The target is an ATP-binding protein from Bacteroidota, or possibly one domain of it: MNYSYKIPCRKEKLRDIRGFVKEVLNKHSISEIDVSTLVLAIDEVCANLIIHGHGCNPKDSIELEIKVAGDLRVEFNIIDSVDMFDISAYKEPKIEDVVRKQRKGGIGLILVKRIMDDIQIIKESKKNICRLTKKVELR

The starting binder is a nanobody of 117 residues: QVQLQESGGGLVQAGGSLRLSCAASGSTSNIKVMGWYRQAPGKQRELVAVIVNRYTVYADSVKGRFTISRDNAKNTVYLQMDSLRPEDTAVYYCNAYPEGSLYDGYWGQGTQVTVSS

A model of the two together, with the target as the first chain:
Amino acid sequence: MNYSYKIPCRKEKLRDIRGFVKEVLNKHSISEIDVSTLVLAIDEVCANLIIHGHGCNPKDSIELEIKVAGDLRVEFNIIDSVDMFDISAYKEPKIEDVVRKQRKGGIGLILVKRIMDDIQIIKESKKNICRLTKKVELR
Amino acid sequence: QVQLQESGGGLVQAGGSLRLSCAASGSTSNIKVMGWYRQAPGKQRELVAVIVNRYTVYADSVKGRFTISRDNAKNTVYLQMDSLRPEDTAVYYCNAYPEGSLYDGYWGQGTQVTVSS
């Protein structure tokens, strides 16, 4: 089953992304722990794109696709027309870098890397896709 | 509307141990992420450890010496600090984040940890 939601790049729209992720995952009876953990991971990536990638420009937009496979694999595709930084190559920063990046969301990106089973950046003609995959448990 | 109360700080000799506690009270139902930061005099506040569900992250400087844990029934986070060094001397701050966001967090008042040579 495939689901899609497109939002303008405004911080207040992150609540809509969180609601969309919750709704989709709950529809598929995914465990409460996996739902809450994935909501946090997807919120962090979207917040980084909106704040650092688009500078909160409401004329820009991002799209989130969710694919739920029958083998309990959930695939998130965050689709954006600007260059994405490579989350899959993200390294744990030194302690000073962690403090500075915590003010910019850097601690949350470390958490995303720990949460997800796989993170890929896929570049296509005029868009970039951040693909995040996790195998989940049913409730 | 969340209050965080830290405890367990104090003076300890190098090589010693301390256990910090932080209890969350108030509107705690949406708190999913808890953690510890520290600030030494003249330095910026830095991450020590963070926990969400079964996932933990530690600063490199404390890996293998510090352990974060959480009692979800009590909304309390702990930091077990072993093999303490003088450079661990700092004010330690508890923080907590509501569901789905690392930008709208709550902070405690801090507890002093002093490690003597």

The site is mostly helical, taking in the target's Ile33 to Ala47 and Ile107 to Ile115, along with Lys134 on a strand. Numbering runs sequentially along each chain, not by an antibody scheme. All structures and effects on binding here are computational predictions, not measurements. Each variant is built from, and compared with, the best design so far, called the working design.

Problem. The binder's Gly100, in CDR3, grazes the target's Arg18, Val39, Leu40 and Asp43. What does G100K do?

Solution. Predicted affinity falls, and the variant has no reliable pose. The loop may need glycine's small size or backbone flexibility here.

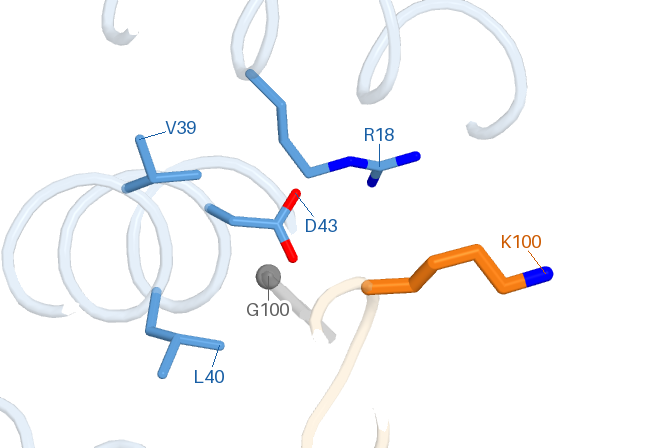
G100K near target Arg18, Val39, Leu40 and Asp43, with the old side chain gray, the new one orange and target residues blue. Each close-up shows one of several predicted models, with close polar atoms joined by dashes; the text counts only contacts that most of the models share.

Problem. In CDR2, Tyr55 rests against the target's Thr37, Arg114 and Ile115 and hydrogen-bonds to Lys134. How does Y55P fare?

Solution. Computed binding goes down, and the pose becomes uncertain. Proline lacks the aromatic ring and hydroxyl, and may also distort the loop.

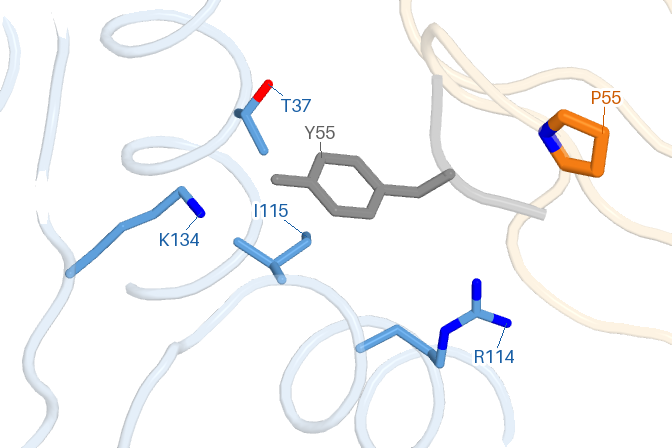
Y55P, overlaid on the working design's pose, with target Thr37, Arg114, Ile115 and Lys134.

Problem. Ser101, in CDR3, lightly touches the target's Asp43. What follows from S101H?

Solution. Predicted affinity holds about steady, and serine stays. Histidine only brushes the target's Arg18 and Leu40, and some contacts elsewhere lapse, so it seems to add little.

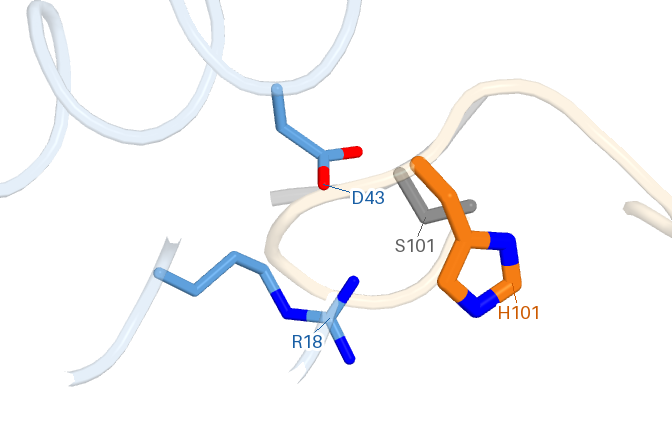
S101H near target Arg18 and Asp43.

Problem. Leu102, in CDR3, makes glancing contact with the target's Glu44, Gln102, Gly108 and Leu111. What is the effect of L102W?

Solution. The variant is predicted to bind more weakly, with no dependable pose. Tryptophan may be too bulky for the space.

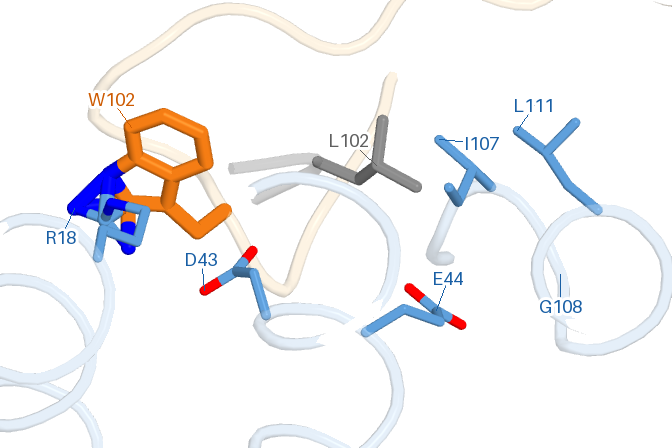
L102W among target Glu44, Ile107, Gly108 and Leu111.

Problem. Val33, in CDR1, lies against the target's Leu40. Does V33L matter?

Solution. Computed binding is essentially unchanged, so valine remains. Leucine also meets target Leu40, but the pose shifts. The binder's Arg54 gains a salt bridge to target Asp34 while its Glu46 leaves target Ile95, perhaps an even trade.

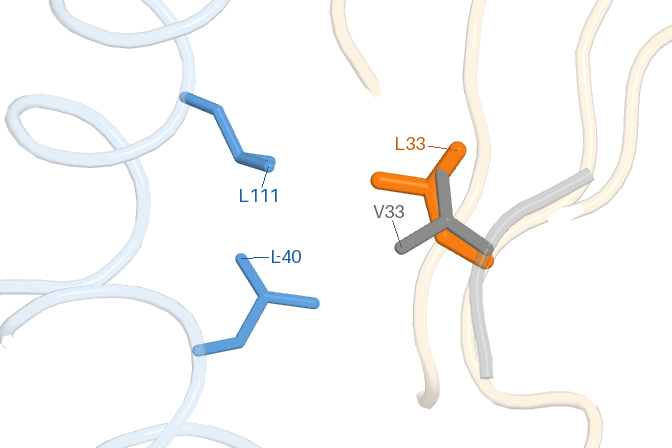
V33L beside target Leu40 and Leu111.

Problem. Val52, in CDR2, presses on the target's Leu111. What happens with V52T?

Solution. Predicted affinity decreases, and the binder cannot be placed with confidence. Threonine has valine's shape but trades a methyl for a hydroxyl, probably a poor match for a nonpolar neighbor.

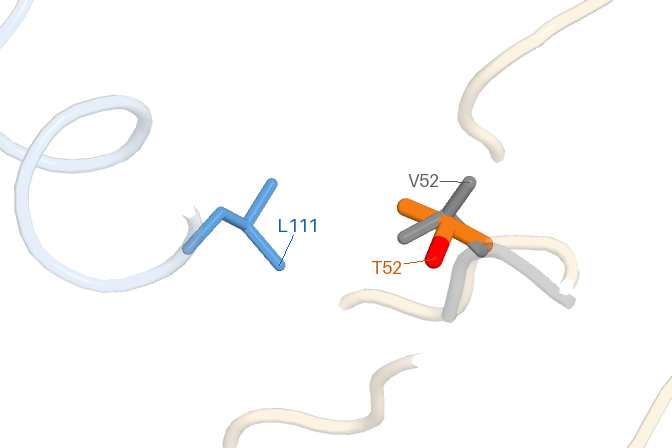
V52T, overlaid on the working design's pose, with target Leu111.

Problem. Asn53, in CDR2, contacts the target's Ile33 and hydrogen-bonds to Thr37. What does N53H bring?

Solution. Predicted affinity rises, and the change joins the working design. Histidine lies against the target's Ile33 and Thr37 and hydrogen-bonds to Ser36. Its ring probably covers more of the helix while still offering a polar partner.

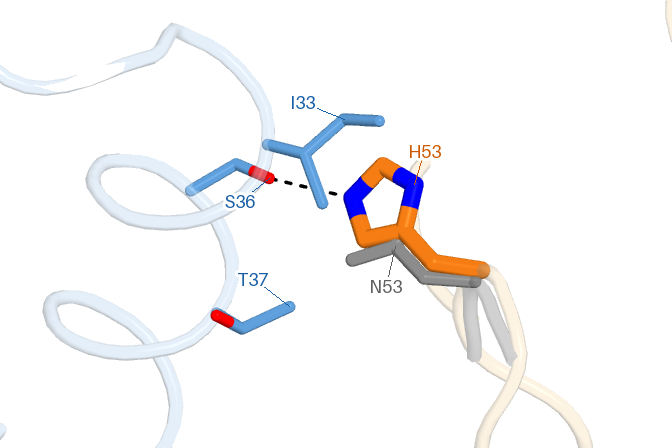
N53H with target Ile33, Ser36 and Thr37.

Problem. Tyr58, in CDR2, has no lasting contact with the target. How does Y58H compare?

Solution. Computed binding stays about level, and tyrosine is retained. Histidine makes no steady contact either, which likely explains the indifference.

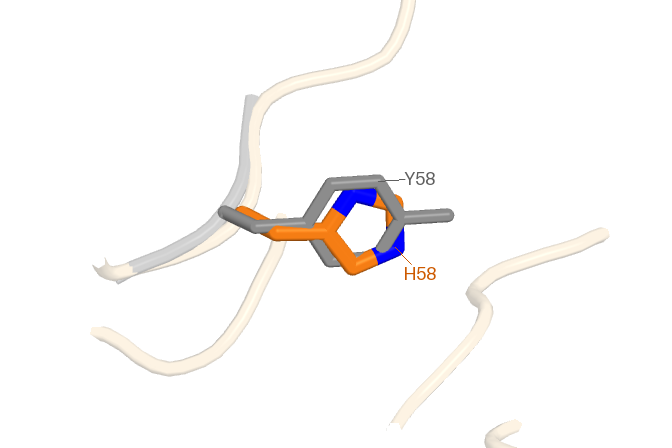
Y58H, with the old binder overlaid on the new pose and no target residue close enough to draw.

Problem. Val52 now touches the target's Leu40 as well as Leu111. What does V52F do?

Solution. This variant is predicted to bind more tightly and becomes the working design. Phenylalanine spans the target's Thr37, Leu40 and Ile115, apparently filling a largely hydrophobic patch better than valine can.

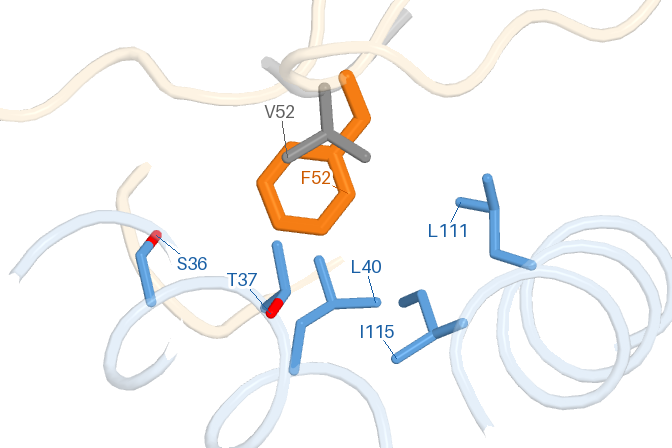
V52F among target Thr37, Leu40, Leu111 and Ile115.

Problem. Gly100 sits just within reach of the target's Arg18, Val39 and Asp43. What comes of G100Y?

Solution. Computed binding goes down. Tyrosine reaches the target's Lys22, Ser36, Val39 and Leu40, but the binder's Leu102 loses its hold on Leu40. The added side chain may disturb the loop's fit.

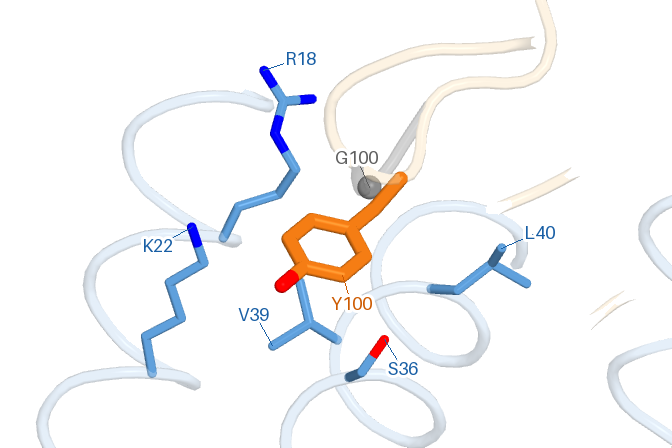
G100Y with target Lys22, Ser36, Val39 and Leu40.

Problem. Tyr103, in CDR3, only skims the target's Glu44 and Ala47 at this stage. How does Y103R fare?

Solution. Predicted affinity increases, and the change is carried forward. Arginine forms a salt bridge with the target's Asp43, which seems to outweigh any repulsion from the target's nearby Arg18.

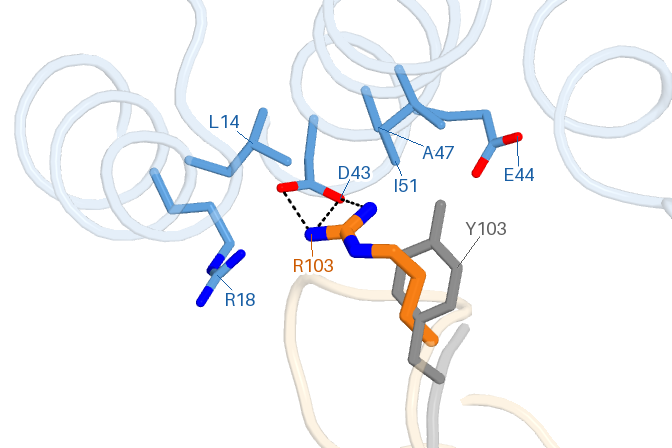
Y103R near target Arg18, Asp43, Glu44 and Ala47.

Problem. With Arg103 in the binder, Gly100 grazes the target's Arg18, Val39, Leu40 and Asp43. What does G100Y do in this setting?

Solution. Predicted affinity falls again. Tyrosine settles on the target's Ser36, Val39 and Leu40, so the contacts alone do not explain the decline. The cost may lie in giving up glycine.

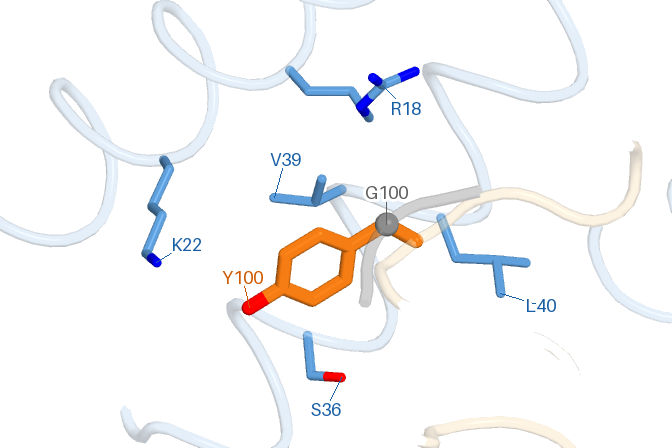
G100Y in the Arg103 design, with target Ser36, Val39 and Leu40.

Problem. Leu102 now nestles against the target's Leu40 and Ile107. What is the effect of L102A?

Solution. Computed binding goes down sharply. Alanine merely brushes the target's Glu44, and the binder's Ala59 gaining contact with target Ile95 does not compensate. Leucine appears to be a hydrophobic anchor that a methyl group cannot replace.

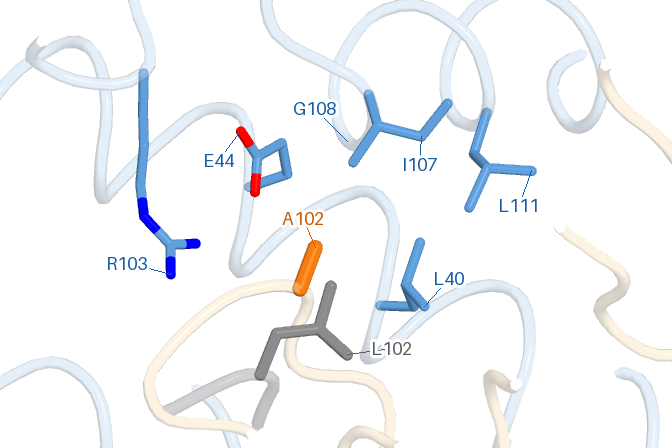
L102A near target Leu40, Glu44, Ile107 and Leu111.

Problem. Val50, in CDR2, leans on the target's Ile107. What follows from V50N?

Solution. Weaker binding is predicted. Asparagine hardly meets Ile107, and its polar amide is probably ill suited to that hydrocarbon surface.

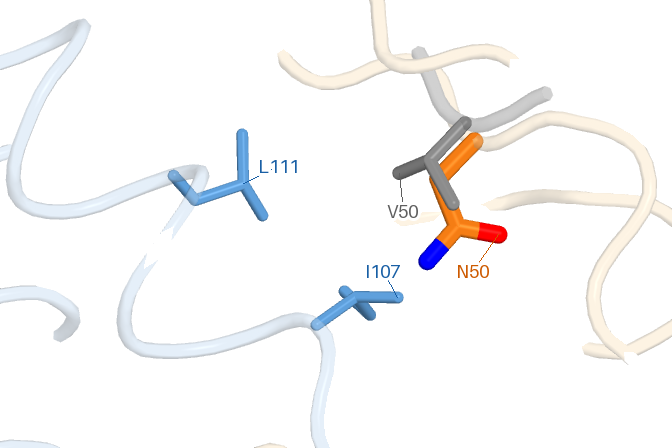
V50N beside target Ile107 and Leu111.

Problem. Lys32, in CDR1, now has only faint contact with the target's Ser36. What happens with K32G?

Solution. Predicted affinity rises by a large margin, and the working design takes the change. Glycine makes no steady contact itself. However, the binder's Val33 now meets target Leu111, its Glu99 hydrogen-bonds to target Ser36, and its Leu102 presses on target Glu44. Removing the long lysine may let the loops seat better.

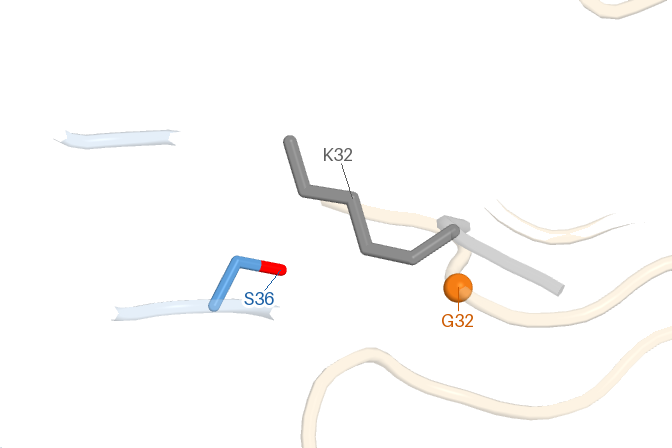
K32G near target Ser36.

Problem. Phe52 covers the target's Thr37, Leu40 and Ile115. How does F52E compare?

Solution. Predicted affinity decreases. Glutamate still touches the target's Thr37 and Leu40, even hydrogen-bonding to Thr37, but gives up Ile115. Elsewhere, the binder's Arg54 gains a salt bridge, while Val33, His53 and Leu102 lose contacts. As with threonine, polarity seems costly in this patch.

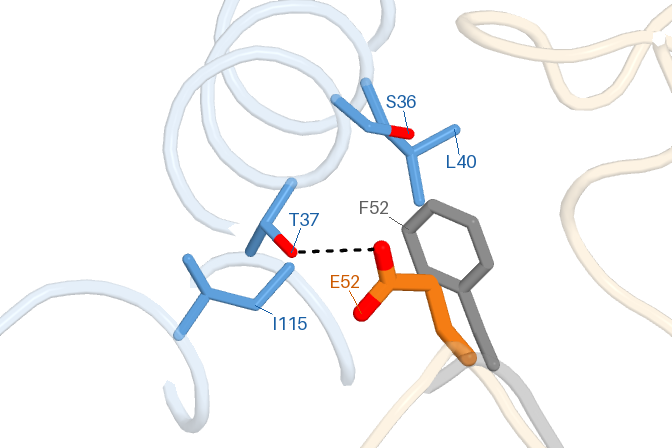
F52E with target Thr37, Leu40 and Ile115.

Problem. Leu102 is tucked among the target's Leu40, Glu44, Ile107 and Gly108. What does L102H do?

Solution. The variant is predicted to bind far more weakly. Histidine keeps only Glu44, and the binder's His53 and Val57 also lose packing. Together with alanine and tryptophan, this suggests that both leucine's shape and its nonpolar character matter.

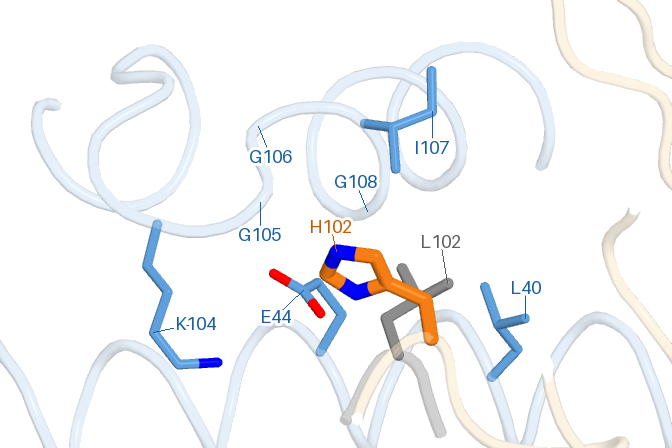
L102H near target Leu40, Glu44, Ile107 and Gly108.

Problem. Gly100 still lies lightly against the target's Arg18, Val39, Leu40 and Asp43. What comes of G100L?

Solution. Computed binding goes down. Leucine contacts the target's Ser36 and Val39, while the binder's Glu99 trades its hydrogen bond with target Ser36 for pairing with Arg18, and its Val33 moves from target Leu111 to Leu40. Charged, aromatic and aliphatic replacements all fare worse, suggesting that the loop depends on glycine itself.

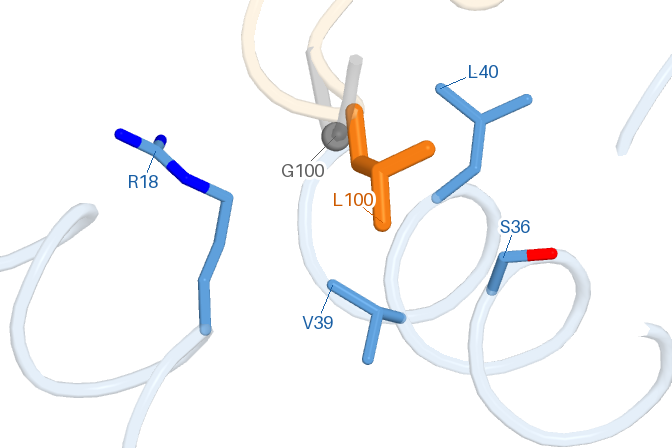
G100L with target Arg18, Ser36, Val39 and Leu40.

The best design overall carries K32G, V52F, N53H and Y103R. It is predicted to bind far more tightly than the start, with a confidently modelled interface.

Its sequence is: QVQLQESGGGLVQAGGSLRLSCAASGSTSNIGVMGWYRQAPGKQRELVAVIFHRYTVYADSVKGRFTISRDNAKNTVYLQMDSLRPEDTAVYYCNAYPEGSLRDGYWGQGTQVTVSS

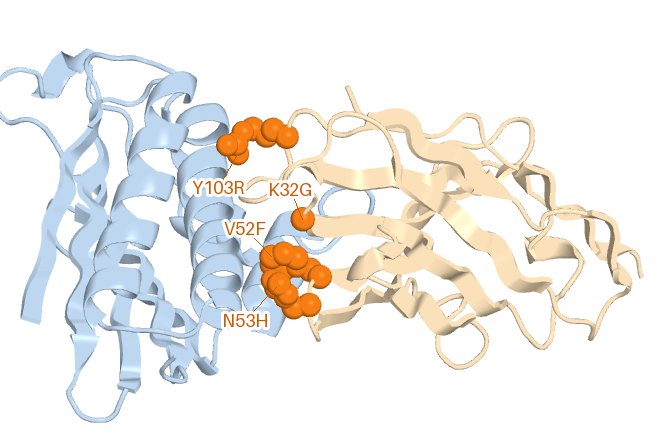
The final complex, with the target pale blue, the binder pale orange and the side chains that differ from the start as orange spheres.

The predictions favor a binder that covers the target's hydrophobic Leu40, Ile107, Leu111 and Ile115. On the nanobody, that means a large nonpolar ring at 52, leucine at 102 and a nonpolar side chain such as valine at 50, with Val33 and Val57 meeting target Leu111. Around this core, they favor histidine at 53 to hydrogen-bond with target Ser36, tyrosine at 55 to reach target Lys134, and arginine at 103 to pair with target Asp43. Glycine is preferred at binder positions 32 and 100, while the changes tried at 33, 58 and 101 make little difference.

They argue against polar or charged residues at binder positions 50 and 52, proline at 55, a smaller, bulkier or more polar residue at 102, and added side chains at 100, even ones that make new contacts.